Designing a minibinder against FlgN

The target is FlgN, a flagellar protein from Bacillaceae. The sequence used here may be just one domain of it.

Target sequence: MKEIFESLADLVKIHQQMNDIAIQKTEVIKENDIKGLQTVIQQETKLLKALQLAEGKRQKVVSIFLTEHPDFDKKDGEGSMNDLFSAIPKDYQKPLQTLYDGLLKEVDKLSSQNELNQQMIRDSLQFVNLSLDLLQPDQETFSYQNPHEKGQDRQLNYSAFDSRA

Starting minibinder, 64 residues: SSKKSNGNKTKLEQQLDEMEDLLEELQKADKPLRAAALRREIKLMKGQGEDPSEAIAKLKEVLQ

Backbone model:
């Protein structure tokens, strides 16, 4: 029983850390913080590896526990959380449910924060790409239509009129 | 046709290039990260007998 609770608690902790980083990611993107972006990339990479290992540990610990119980249906080879709840002693069911609900809450919160960050990354990339295009004189400095909106009518930004030349 | 310029980049251009690289790295990792989280949420909901329909819809949006 102890290893099951520890494995779920580790997953909650990792997801809490991922949520903290997801909030930090929002701030460093907003501030154009290059060192902050590098830090967030490194931290996310480490947490993703830790998450994969912790999920593998959880699956293994739950499977071993369930294979030792006579009521476990072995047809899928990987026990579900419902199977775990049915197999554990009654005194552990409420603490296990609390931990499981905490995990679901963190996963849902992370999903929402990641959606926000995806939009911010796209918007920041558009801004950076436009800024680079405007600073590179051997490329066309004006484009047909704008990444932001189509509000441009055909002004003669690139002179085709006489002056000289 | 477009082409990267090289040689005499200003410090501002170098900073913008580095920001672009870092943001692209974050963007490349972003869809797999969001999909993995939603797939885990769906698996946990199904294991509890909960309705995963909203999470499945979010996953479809992430995957296009």
């Amino acid at each position: 029983m102890k290893e099951i609770f520890e494995s779920l608690a580790d997953l909650v902790k990792i997801h809490q850390q991922m949520n903290d980083i997801a909030i930090q990611k929002t701030e460093v993107i907003k501030e154009n913080d290059i060192k902050g972006l590098q830090t967030v990339i490194q931290q996310e990479t480490k947490l993703l590896k830790a998450l994969q290992l912790a999920e593998g540990k959880r699956q293994k610990v739950v499977s071993i526990f369930l294979t030792e119980h006579p009521d476990f249906d072995k047809k899928d080879g990987e026990g579900s959380m419902n199977d775990l709840f049915s197999a554990i002693p009654k005194d552990y069911q409420k603490p296990l449910q609390t931990l499981y609900d905490g995990l679901l809450k963190e996963v849902d919160k992370l999903s929402s924060q990641n959606e926000l960050n995806q939009q911010m990354i796209r918007d920041s990339l558009q801004f950076v790409n436009l800024s680079l295009d405007l600073l590179q004189p051997d490329q066309e400095t004006f484009s047909y239509q704008n990444p932001h909106e189509k509000g441009q009518d055909r002004q003669l930004n690139y002179s085709a009129f006489d002056s000289r030349a | 046709s477009s082409k990267k310029s090289n040689g005499n980049k200003t410090k501002l251009e170098q900073q913008l290039d580095e920001m672009e690289d870092l943001l692209e790295e974050l963007q490349k990792a972003d869809k797999p990260l969001r999909a993995a989280a939603l797939r885990r949420e769906i698996k946990l909901m199904k294991g509890q007998g909960e309705d995963p329909s909203e999470a499945i819809a979010k996953l479809k949006e992430v995957l296009q």

The site is a long, mostly helical surface, and the binder's first helix lies along it. Near the start of that helix, the target offers hydrophobic side chains such as Ile34, Leu37, Ile41, Leu125, Val128 and Leu132. The middle passes the target's polar Asn114 and Gln118, and the far end reaches its Tyr100, Leu104 and Asp108.

All structures and outcomes here come from computation, and none is an experimental measurement. In each round a script mutates the best design so far, called the parent, and the result is compared with it. Mutations always refer to the binder.

Round 1. E41Q+Q48N is predicted to bind far better than the starting design. The binder's Glu41 sits close to the like-charged Asp108 of the target, whereas neutral Gln41 hydrogen-bonds to Asp108 and Ser111 and packs against Val107. The binder's Gln48 only grazes the target's Gln97 and Tyr100, but the shorter Asn48 hydrogen-bonds to Gln97 and Asp101 and rests on Tyr100. The binder's Ala37 and Arg40 gain contacts too. Relief of repulsion and new hydrogen bonds plausibly both help, though their shares cannot be separated. This design becomes the parent.

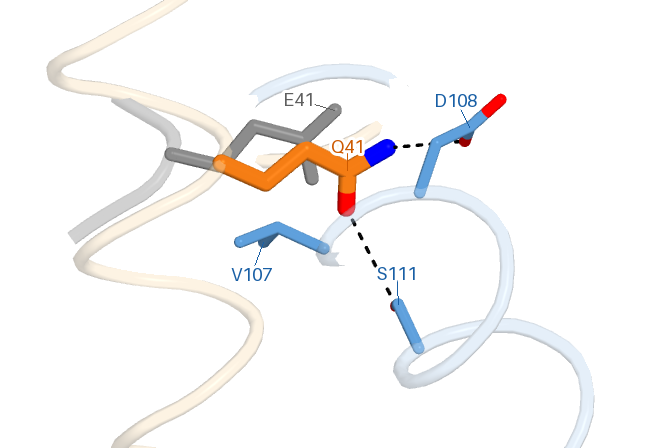
E41Q with the target's Val107, Asp108 and Ser111; in the close-ups, old side chains are gray, new ones orange and target residues blue. In every panel, a dashed line is a polar contact in that particular model; the text goes by what most predictions agree on, which may be fewer bonds.

Round 2. With M19Q+L33T+L44I, the modelled interface deteriorates. In the parent, Met19 lies against the target's Asn32, Ile34 and Val128, while Leu44 packs on Tyr100, Leu103, Leu104 and Val107. The variant binds in a different pose: Gln19 hydrogen-bonds to the target's Lys25 and Asn114 backbone, Thr33 lands on Val128, Ser131 and Leu132, and Ile44 has no steady partner. Disturbing hydrophobic packing toward both ends of the helix may be what unseats it.

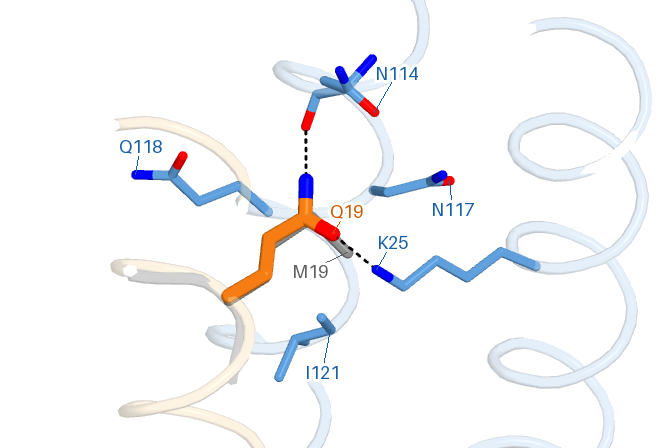
M19Q with the target's Lys25, Asn114, Asn117, Gln118 and Ile121, the old binder overlaid on the new pose.

Round 3. D30T+K43R+L44D underperforms badly in silico. The pose changes, and Thr30 merely brushes the target's Val128 where Asp30 lay against Gln118. Arg43 keeps the positive charge of Lys43 but not its salt bridge to the target's Glu55, and Asp44 makes no lasting contact. A carboxylate is a poor match for the hydrophobic patch that Leu44 occupies, making L44D a likely but unproven contributor.

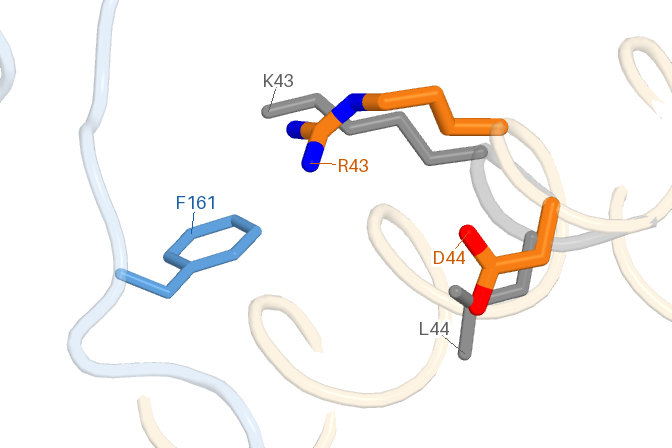
L44D and K43R with the target's Phe161, the old binder overlaid on the new pose.

Round 4. Q27K+D30N+A37V is predicted to weaken binding greatly. In the parent, Gln27 packs on the target's Ile121 and Leu125, Asp30 on Gln118 and Ala37 on Leu110. The binder now settles elsewhere, with Lys27 against the target's Ile34, and Asn30 and Val37 only skimming Val128 and Leu135. These contacts describe the new pose without revealing which mutation causes the move.

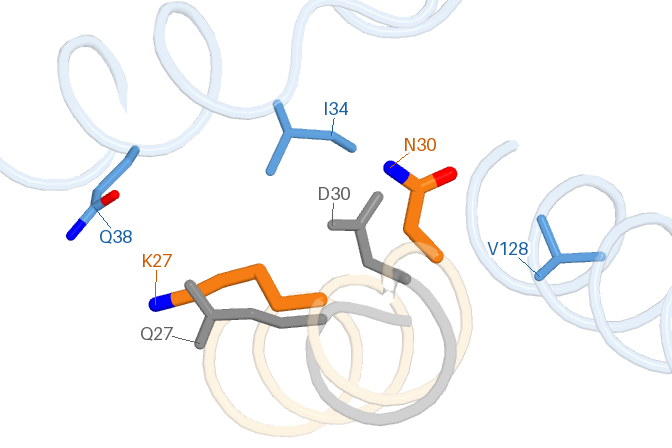
Q27K and D30N with the target's Ile34, Gln38 and Val128, the old binder overlaid on the new pose.

Round 5. D30N+A37V is predicted to bind far worse than the parent. Again the binder moves, trading these positions' contacts with the target's Gln118 and Leu110 for glancing ones with Asn32, Val128 and Leu135. The pair is therefore enough to upset this parent without Q27K, although the roles of the lost charge and the added bulk remain entangled.

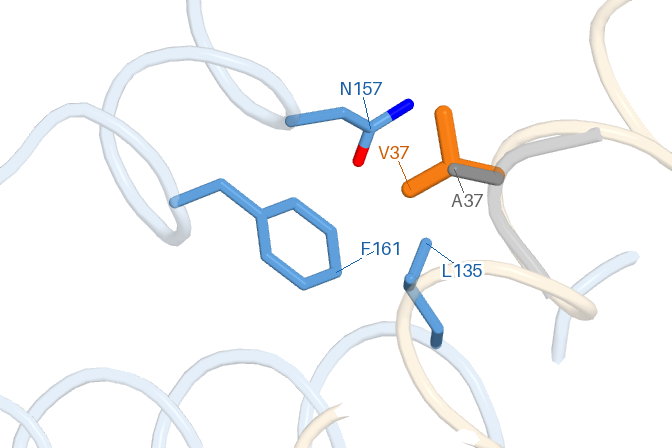
A37V with the target's Leu135, Asn157 and Phe161, the old binder overlaid on the new pose.

Round 6. For A29L+R34Q, the modelled interface deteriorates sharply, and no reliable pose emerges. The parent's Ala29 has no steady contact with the target, while its Arg34 lies along the target's Asn114 and Gln118. Glutamine is shorter than arginine and uncharged, but with no dependable structure there is no telling whether that matters more than the new leucine.

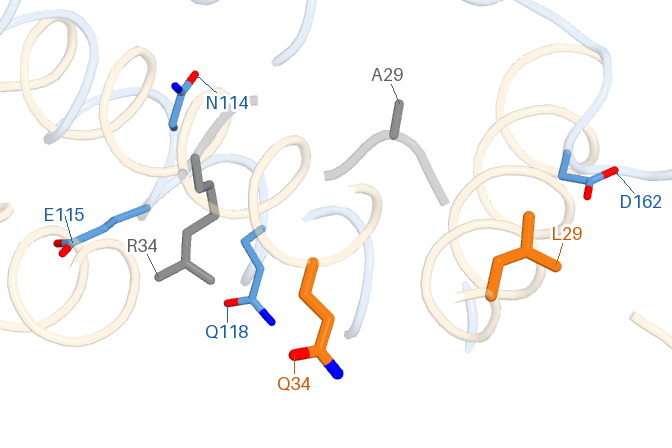
R34Q and A29L with the target's Asn114, Glu115, Gln118 and Asp162, the variant overlaid on the parent's pose.

Round 7. L12A+R34Q is predicted to impair binding severely, and the binder cannot be placed with confidence. Alanine removes most of the side chain that Leu12 sets against the target's Leu135. R34Q is shared with the previous round, which hints that this parent depends on Arg34, but each time a second mutation could be responsible.

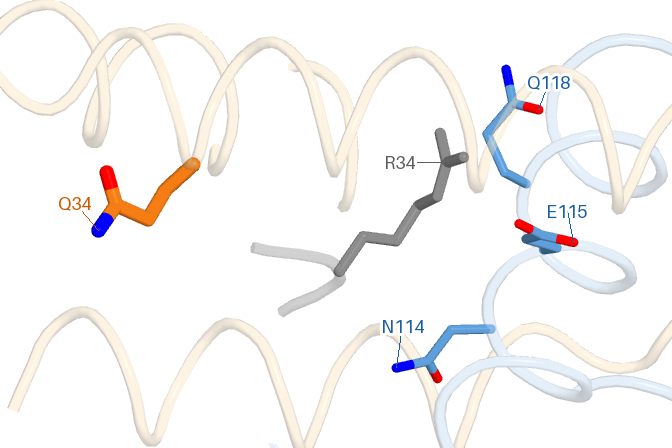
R34Q with the target's Asn114, Glu115 and Gln118, the variant overlaid on the parent's pose.

Round 8. In silico, E13T+E18N+R40N underperforms by a wide margin and yields no trustworthy pose. In the parent, Glu13 rests on the target's Leu135, and Glu18 packs on Ile34 and hydrogen-bonds to Gln38. Arg40 hydrogen-bonds to the target's His15, forms a salt bridge with Glu55 and touches Val107. All the replacements are shorter, so they may simply fail to reach these partners.

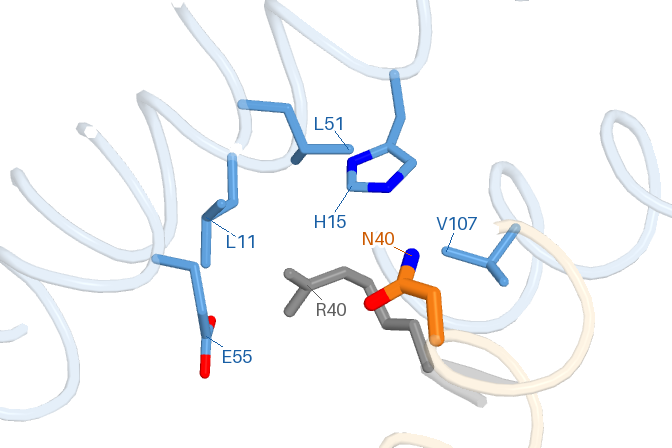
R40N with the target's Leu11, His15, Leu51, Glu55 and Val107, the variant overlaid on the parent's pose.

Round 9. M19F+E24L+L33Q is predicted to bind worse. In a different pose, Phe19 nestles among target residues including Ile29, Leu37, Ile41 and Ile121. Leu24 loses the contact Glu24 has with the target's Leu125, and Gln33 moves onto Val128, Ser131 and Leu132. As in round 2, changing Met19 and Leu33 together accompanies a relocation, and even a well-surrounded aromatic ring apparently does not make up for it.

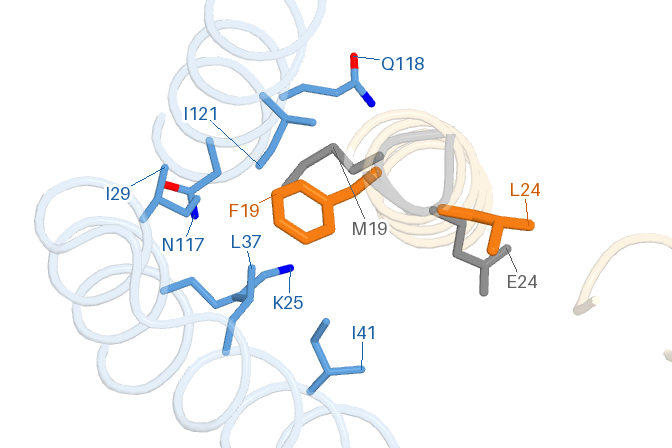
M19F and E24L with the target's Lys25, Ile29, Leu37, Ile41, Asn117, Gln118 and Ile121, the old binder overlaid on the new pose.

Round 10. E13I+E18L makes the modelled interface deteriorate drastically, leaving the pose unresolved. The parent's glutamates lie against the target's Leu135 and Ile34, so hydrophobic replacements might seem a natural fit. However, leucine cannot make Glu18's hydrogen bond to the target's Gln38, and the binder also loses two negative charges. Either loss could contribute.

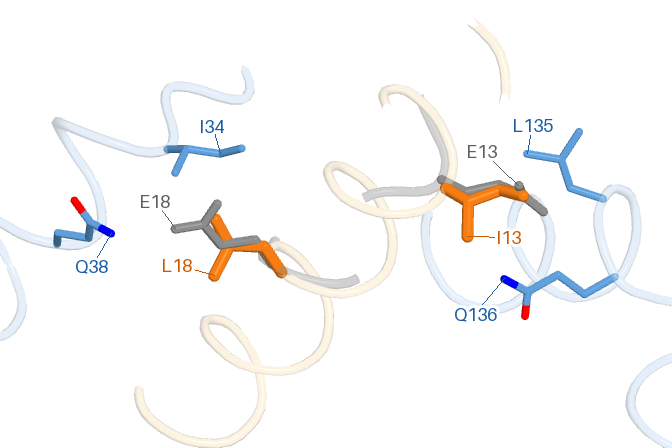
E18L and E13I with the target's Ile34, Gln38, Leu135 and Gln136, the variant overlaid on the parent's pose.

Round 11. E13A+N48L is predicted to bind much worse, with no well-defined placement. Alanine offers the target's Leu135 less surface than Glu13 does, and a leucine side chain cannot reproduce Asn48's hydrogen bonds to the target's Gln97 and Asp101. Every Glu13 variant has now lost the pose, though always alongside another mutation.

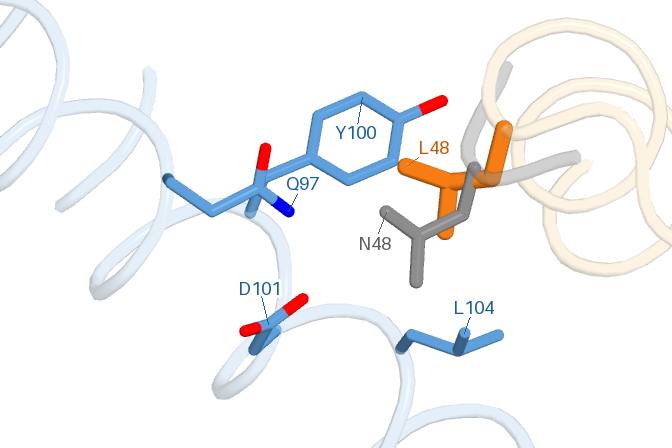
N48L with the target's Gln97, Tyr100, Asp101 and Leu104, the variant overlaid on the parent's pose.

Round 12. D17S+K28A+L44K heavily underperforms the parent in silico, and no convincing pose is found. The parent's Asp17 only grazes the target's Leu132 and Gln136, and its Lys28 has no stable contact. That points toward L44K, which brings a charge to the target's hydrophobic patch around Leu103 and Leu104. The inference fits round 3, where the opposite charge appears at this position.

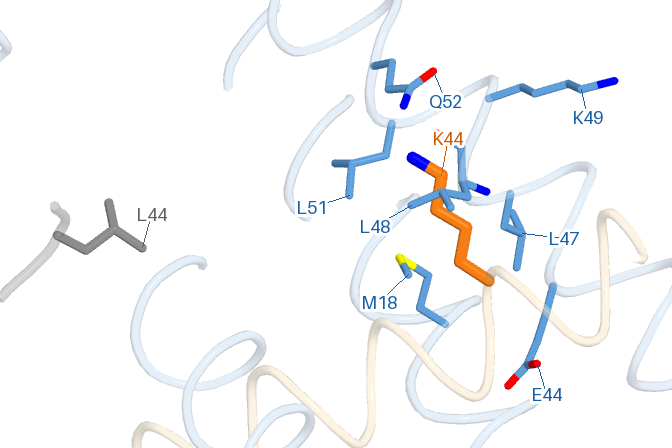
L44K with the target's Met18, Glu44, Leu47, Leu48, Lys49, Leu51 and Gln52, the variant overlaid on the parent's pose.

Round 13. E25D+L26F+R34K is predicted to weaken binding. In the parent, Glu25 touches the target's Ile41, and Leu26 fits against Lys25, Ile41 and Ile121. The variant takes another pose, with Asp25 on the target's Leu48 and Phe26 among Met18, Glu44, Leu48 and Leu51. Lys34 leaves the target's Asn114 and Gln118 for Val107 and a hydrogen bond to Ser111. Each mutation preserves chemical character, which suggests that size and shape matter along this stretch.

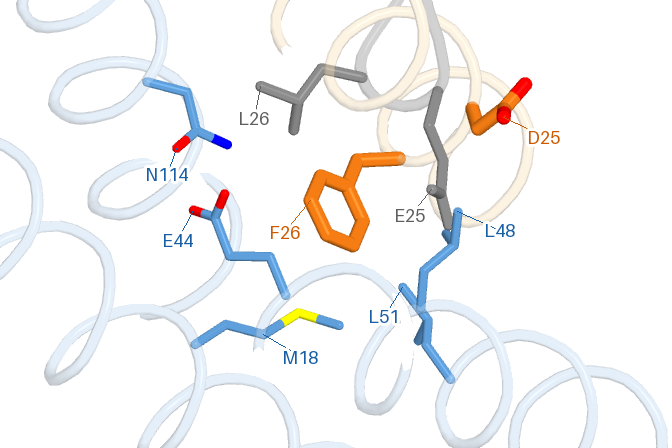
L26F and E25D with the target's Met18, Glu44, Leu48, Leu51 and Asn114, the old binder overlaid on the new pose.

Round 14. N6D+L22V is predicted to impair binding greatly. Binder position 6 lies in a loop and makes no steady contact either way. Leu22, by contrast, packs against the target's Ile34, Leu37, Gln38 and Ile41, whereas Val22 ends up by Ile121 and Leu125 in a changed pose. Valine is the likelier cause, since it is shorter and less comfortable in a helix.

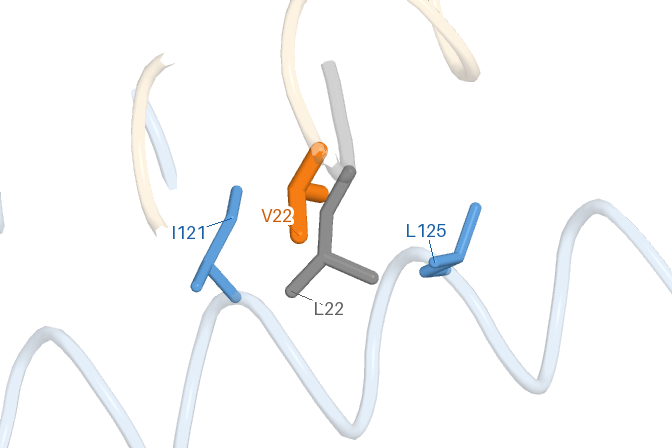
L22V with the target's Ile121 and Leu125, the old binder overlaid on the new pose.

Round 15. With Q27K+R40M+G47A, the modelled interface improves. Met40 gives up Arg40's hydrogen bond to the target's His15 and salt bridge to Glu55, but still packs on both and on Val107, and adds Leu11 and Met81. It also removes a positive charge near the target's Arg58. Where Gly47 makes only fleeting contact, Ala47 rests on the target's Met81, Asn82 and Tyr100. Lys27 keeps the contact with the target's Leu125 but not with Ile121.

Elsewhere, the binder's Arg34 gains a hydrogen bond to the target's Gln118, and its Pro32 and Leu44 pick up Leu48 and Met81, respectively. A few contacts disappear, including the hydrogen bond from Gln41 to the target's Ser111. Fuller packing around the target's Met81 is a plausible source of the gain, though no mutation is tested alone. This is the new parent.

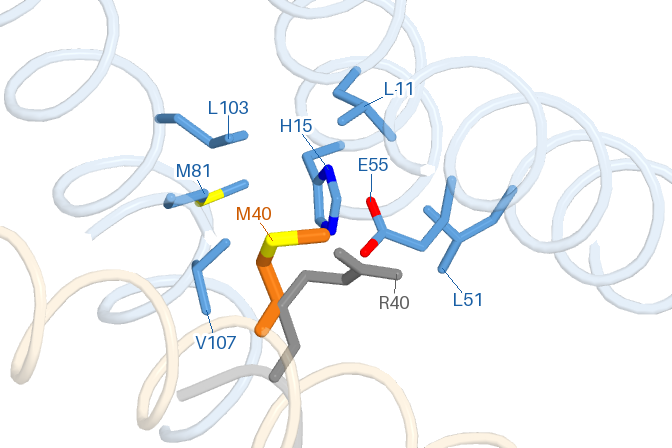
R40M with the target's Leu11, His15, Leu51, Glu55, Met81, Leu103 and Val107.

Round 16. D30M+R34P is predicted to bind far worse than the new parent. Both original residues contact the target's Gln118. The pose shifts, carrying Met30 to the target's Ile34 and Val128 and leaving Pro34 without a steady partner. The binder's Glu13 and Leu16 lose contacts as well. Proline lacks the backbone NH that a helix relies on, so it may distort the helix besides removing Arg34's hydrogen bond.

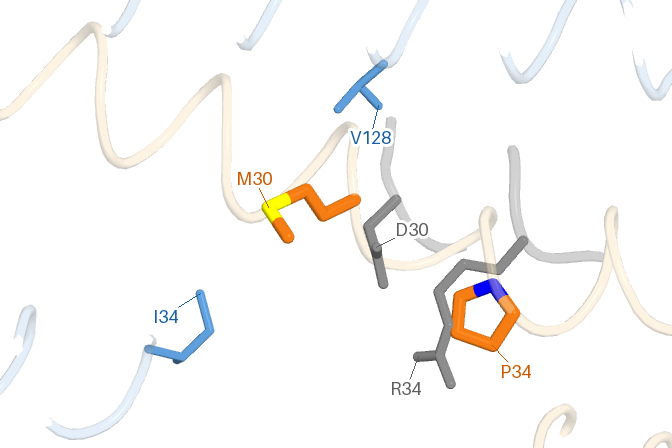
D30M and R34P with the target's Ile34 and Val128, the old binder overlaid on the new pose.

Round 17. R34Q+A37V leaves predicted binding about the same, and the parent is kept. Gln34 retains the hydrogen bond to the target's Gln118 while losing touch with Asn114, and Val37 packs on Ser111 as well as Leu110. Both mutations appear in much poorer variants in rounds 4 to 7, yet neither is inherently incompatible with the site. Their earlier companions may have done the damage, or this parent may be more tolerant.

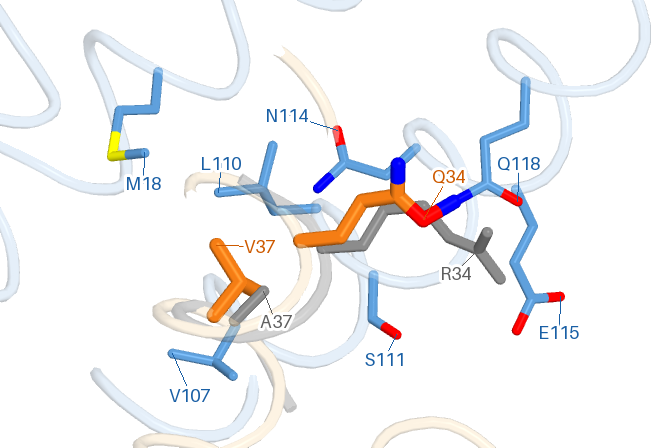
A37V and R34Q with the target's Met18, Val107, Leu110, Ser111, Asn114, Glu115 and Gln118.

Round 18. Under L16H+A36E, the modelled interface deteriorates steeply. The parent's Leu16 sits against the target's Val128, Ser131 and Leu132, and its Ala36 lies just within reach of Leu48 and Leu51. In a different pose, His16 hydrogen-bonds to the target's Glu44 and Thr45, and Glu36 to Gln136. Both mutations put polar groups beside largely hydrophobic surfaces, which probably disfavors the original placement.

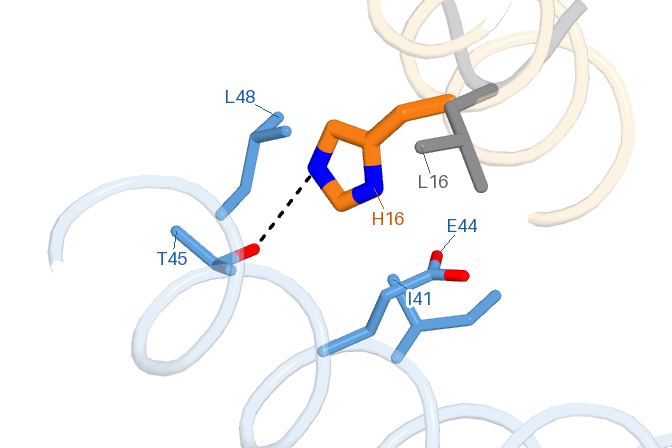
L16H with the target's Ile41, Glu44, Thr45 and Leu48, the old binder overlaid on the new pose.

Round 19. N8K+L33T is predicted to weaken binding drastically, and the pose becomes uncertain. The parent's Asn8 is a loop residue with no stable contact, while its Leu33 packs against the target's Glu44. Threonine is smaller and less favorable in a helix, and Leu33 is also replaced in the displaced variants of rounds 2 and 9. L33T is thus the stronger suspect, although Leu33's modest contact does not explain so large an effect.

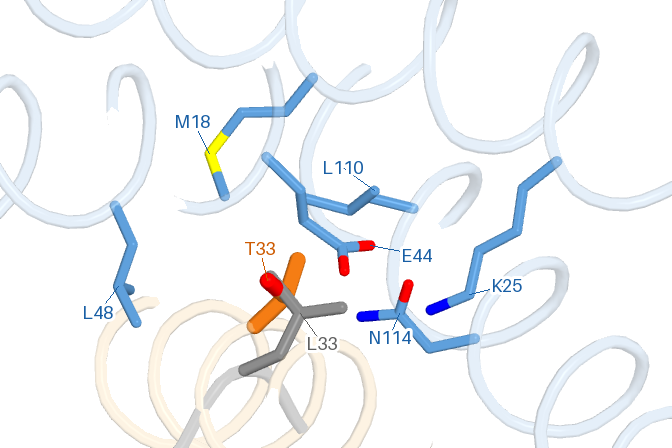
L33T with the target's Met18, Lys25, Glu44, Leu48, Leu110 and Asn114, the variant overlaid on the parent's pose.

The best design overall comes from round 15 and carries Q27K+R40M+E41Q+G47A+Q48N. It is predicted to bind far better than the starting design, and its interface is modelled with confidence.

Final sequence: SSKKSNGNKTKLEQQLDEMEDLLEELKKADKPLRAAALRMQIKLMKANGEDPSEAIAKLKEVLQ

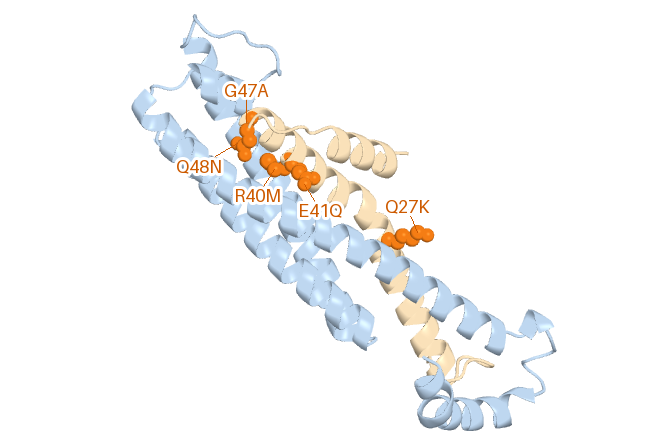
The final complex, with the target in pale blue, the binder in pale orange and side chains that differ from the start as orange spheres.

For this target, the predictions favor a long, unbroken helix with hydrophobic support toward both ends. Early in the helix, the binder's Leu12 and Leu16 cover the target's Leu135, Val128 and Leu132, while Met19, Leu22 and Leu26 lie along its Ile34, Leu37 and Ile41. The binder's Glu13 and Glu18 are best retained, the latter with its hydrogen bond to the target's Gln38. In the middle, the predictions favor keeping Asp30 and Leu33, a small side chain at position 37, and a hydrogen-bond partner for the target's Gln118 at position 34. Arginine serves there, as does glutamine when tested with Val37 in the final design.

At the far end, the favored combination places Met40, Leu44 and Ala47 around the target's Met81 and its neighbors Tyr100 and Val107. Neutral amides at binder positions 41 and 48 supply hydrogen bonds to the target's Asp108, Gln97 and Asp101, and Lys43 pairs with its Glu55.

The predictions argue against a negative charge facing the target's Asp108, either charge at binder position 44, proline in mid-helix, and shrinking or adding polarity to the packed leucines. Because the mutations are all tested in groups, these preferences are firmer for the combinations than for any single position.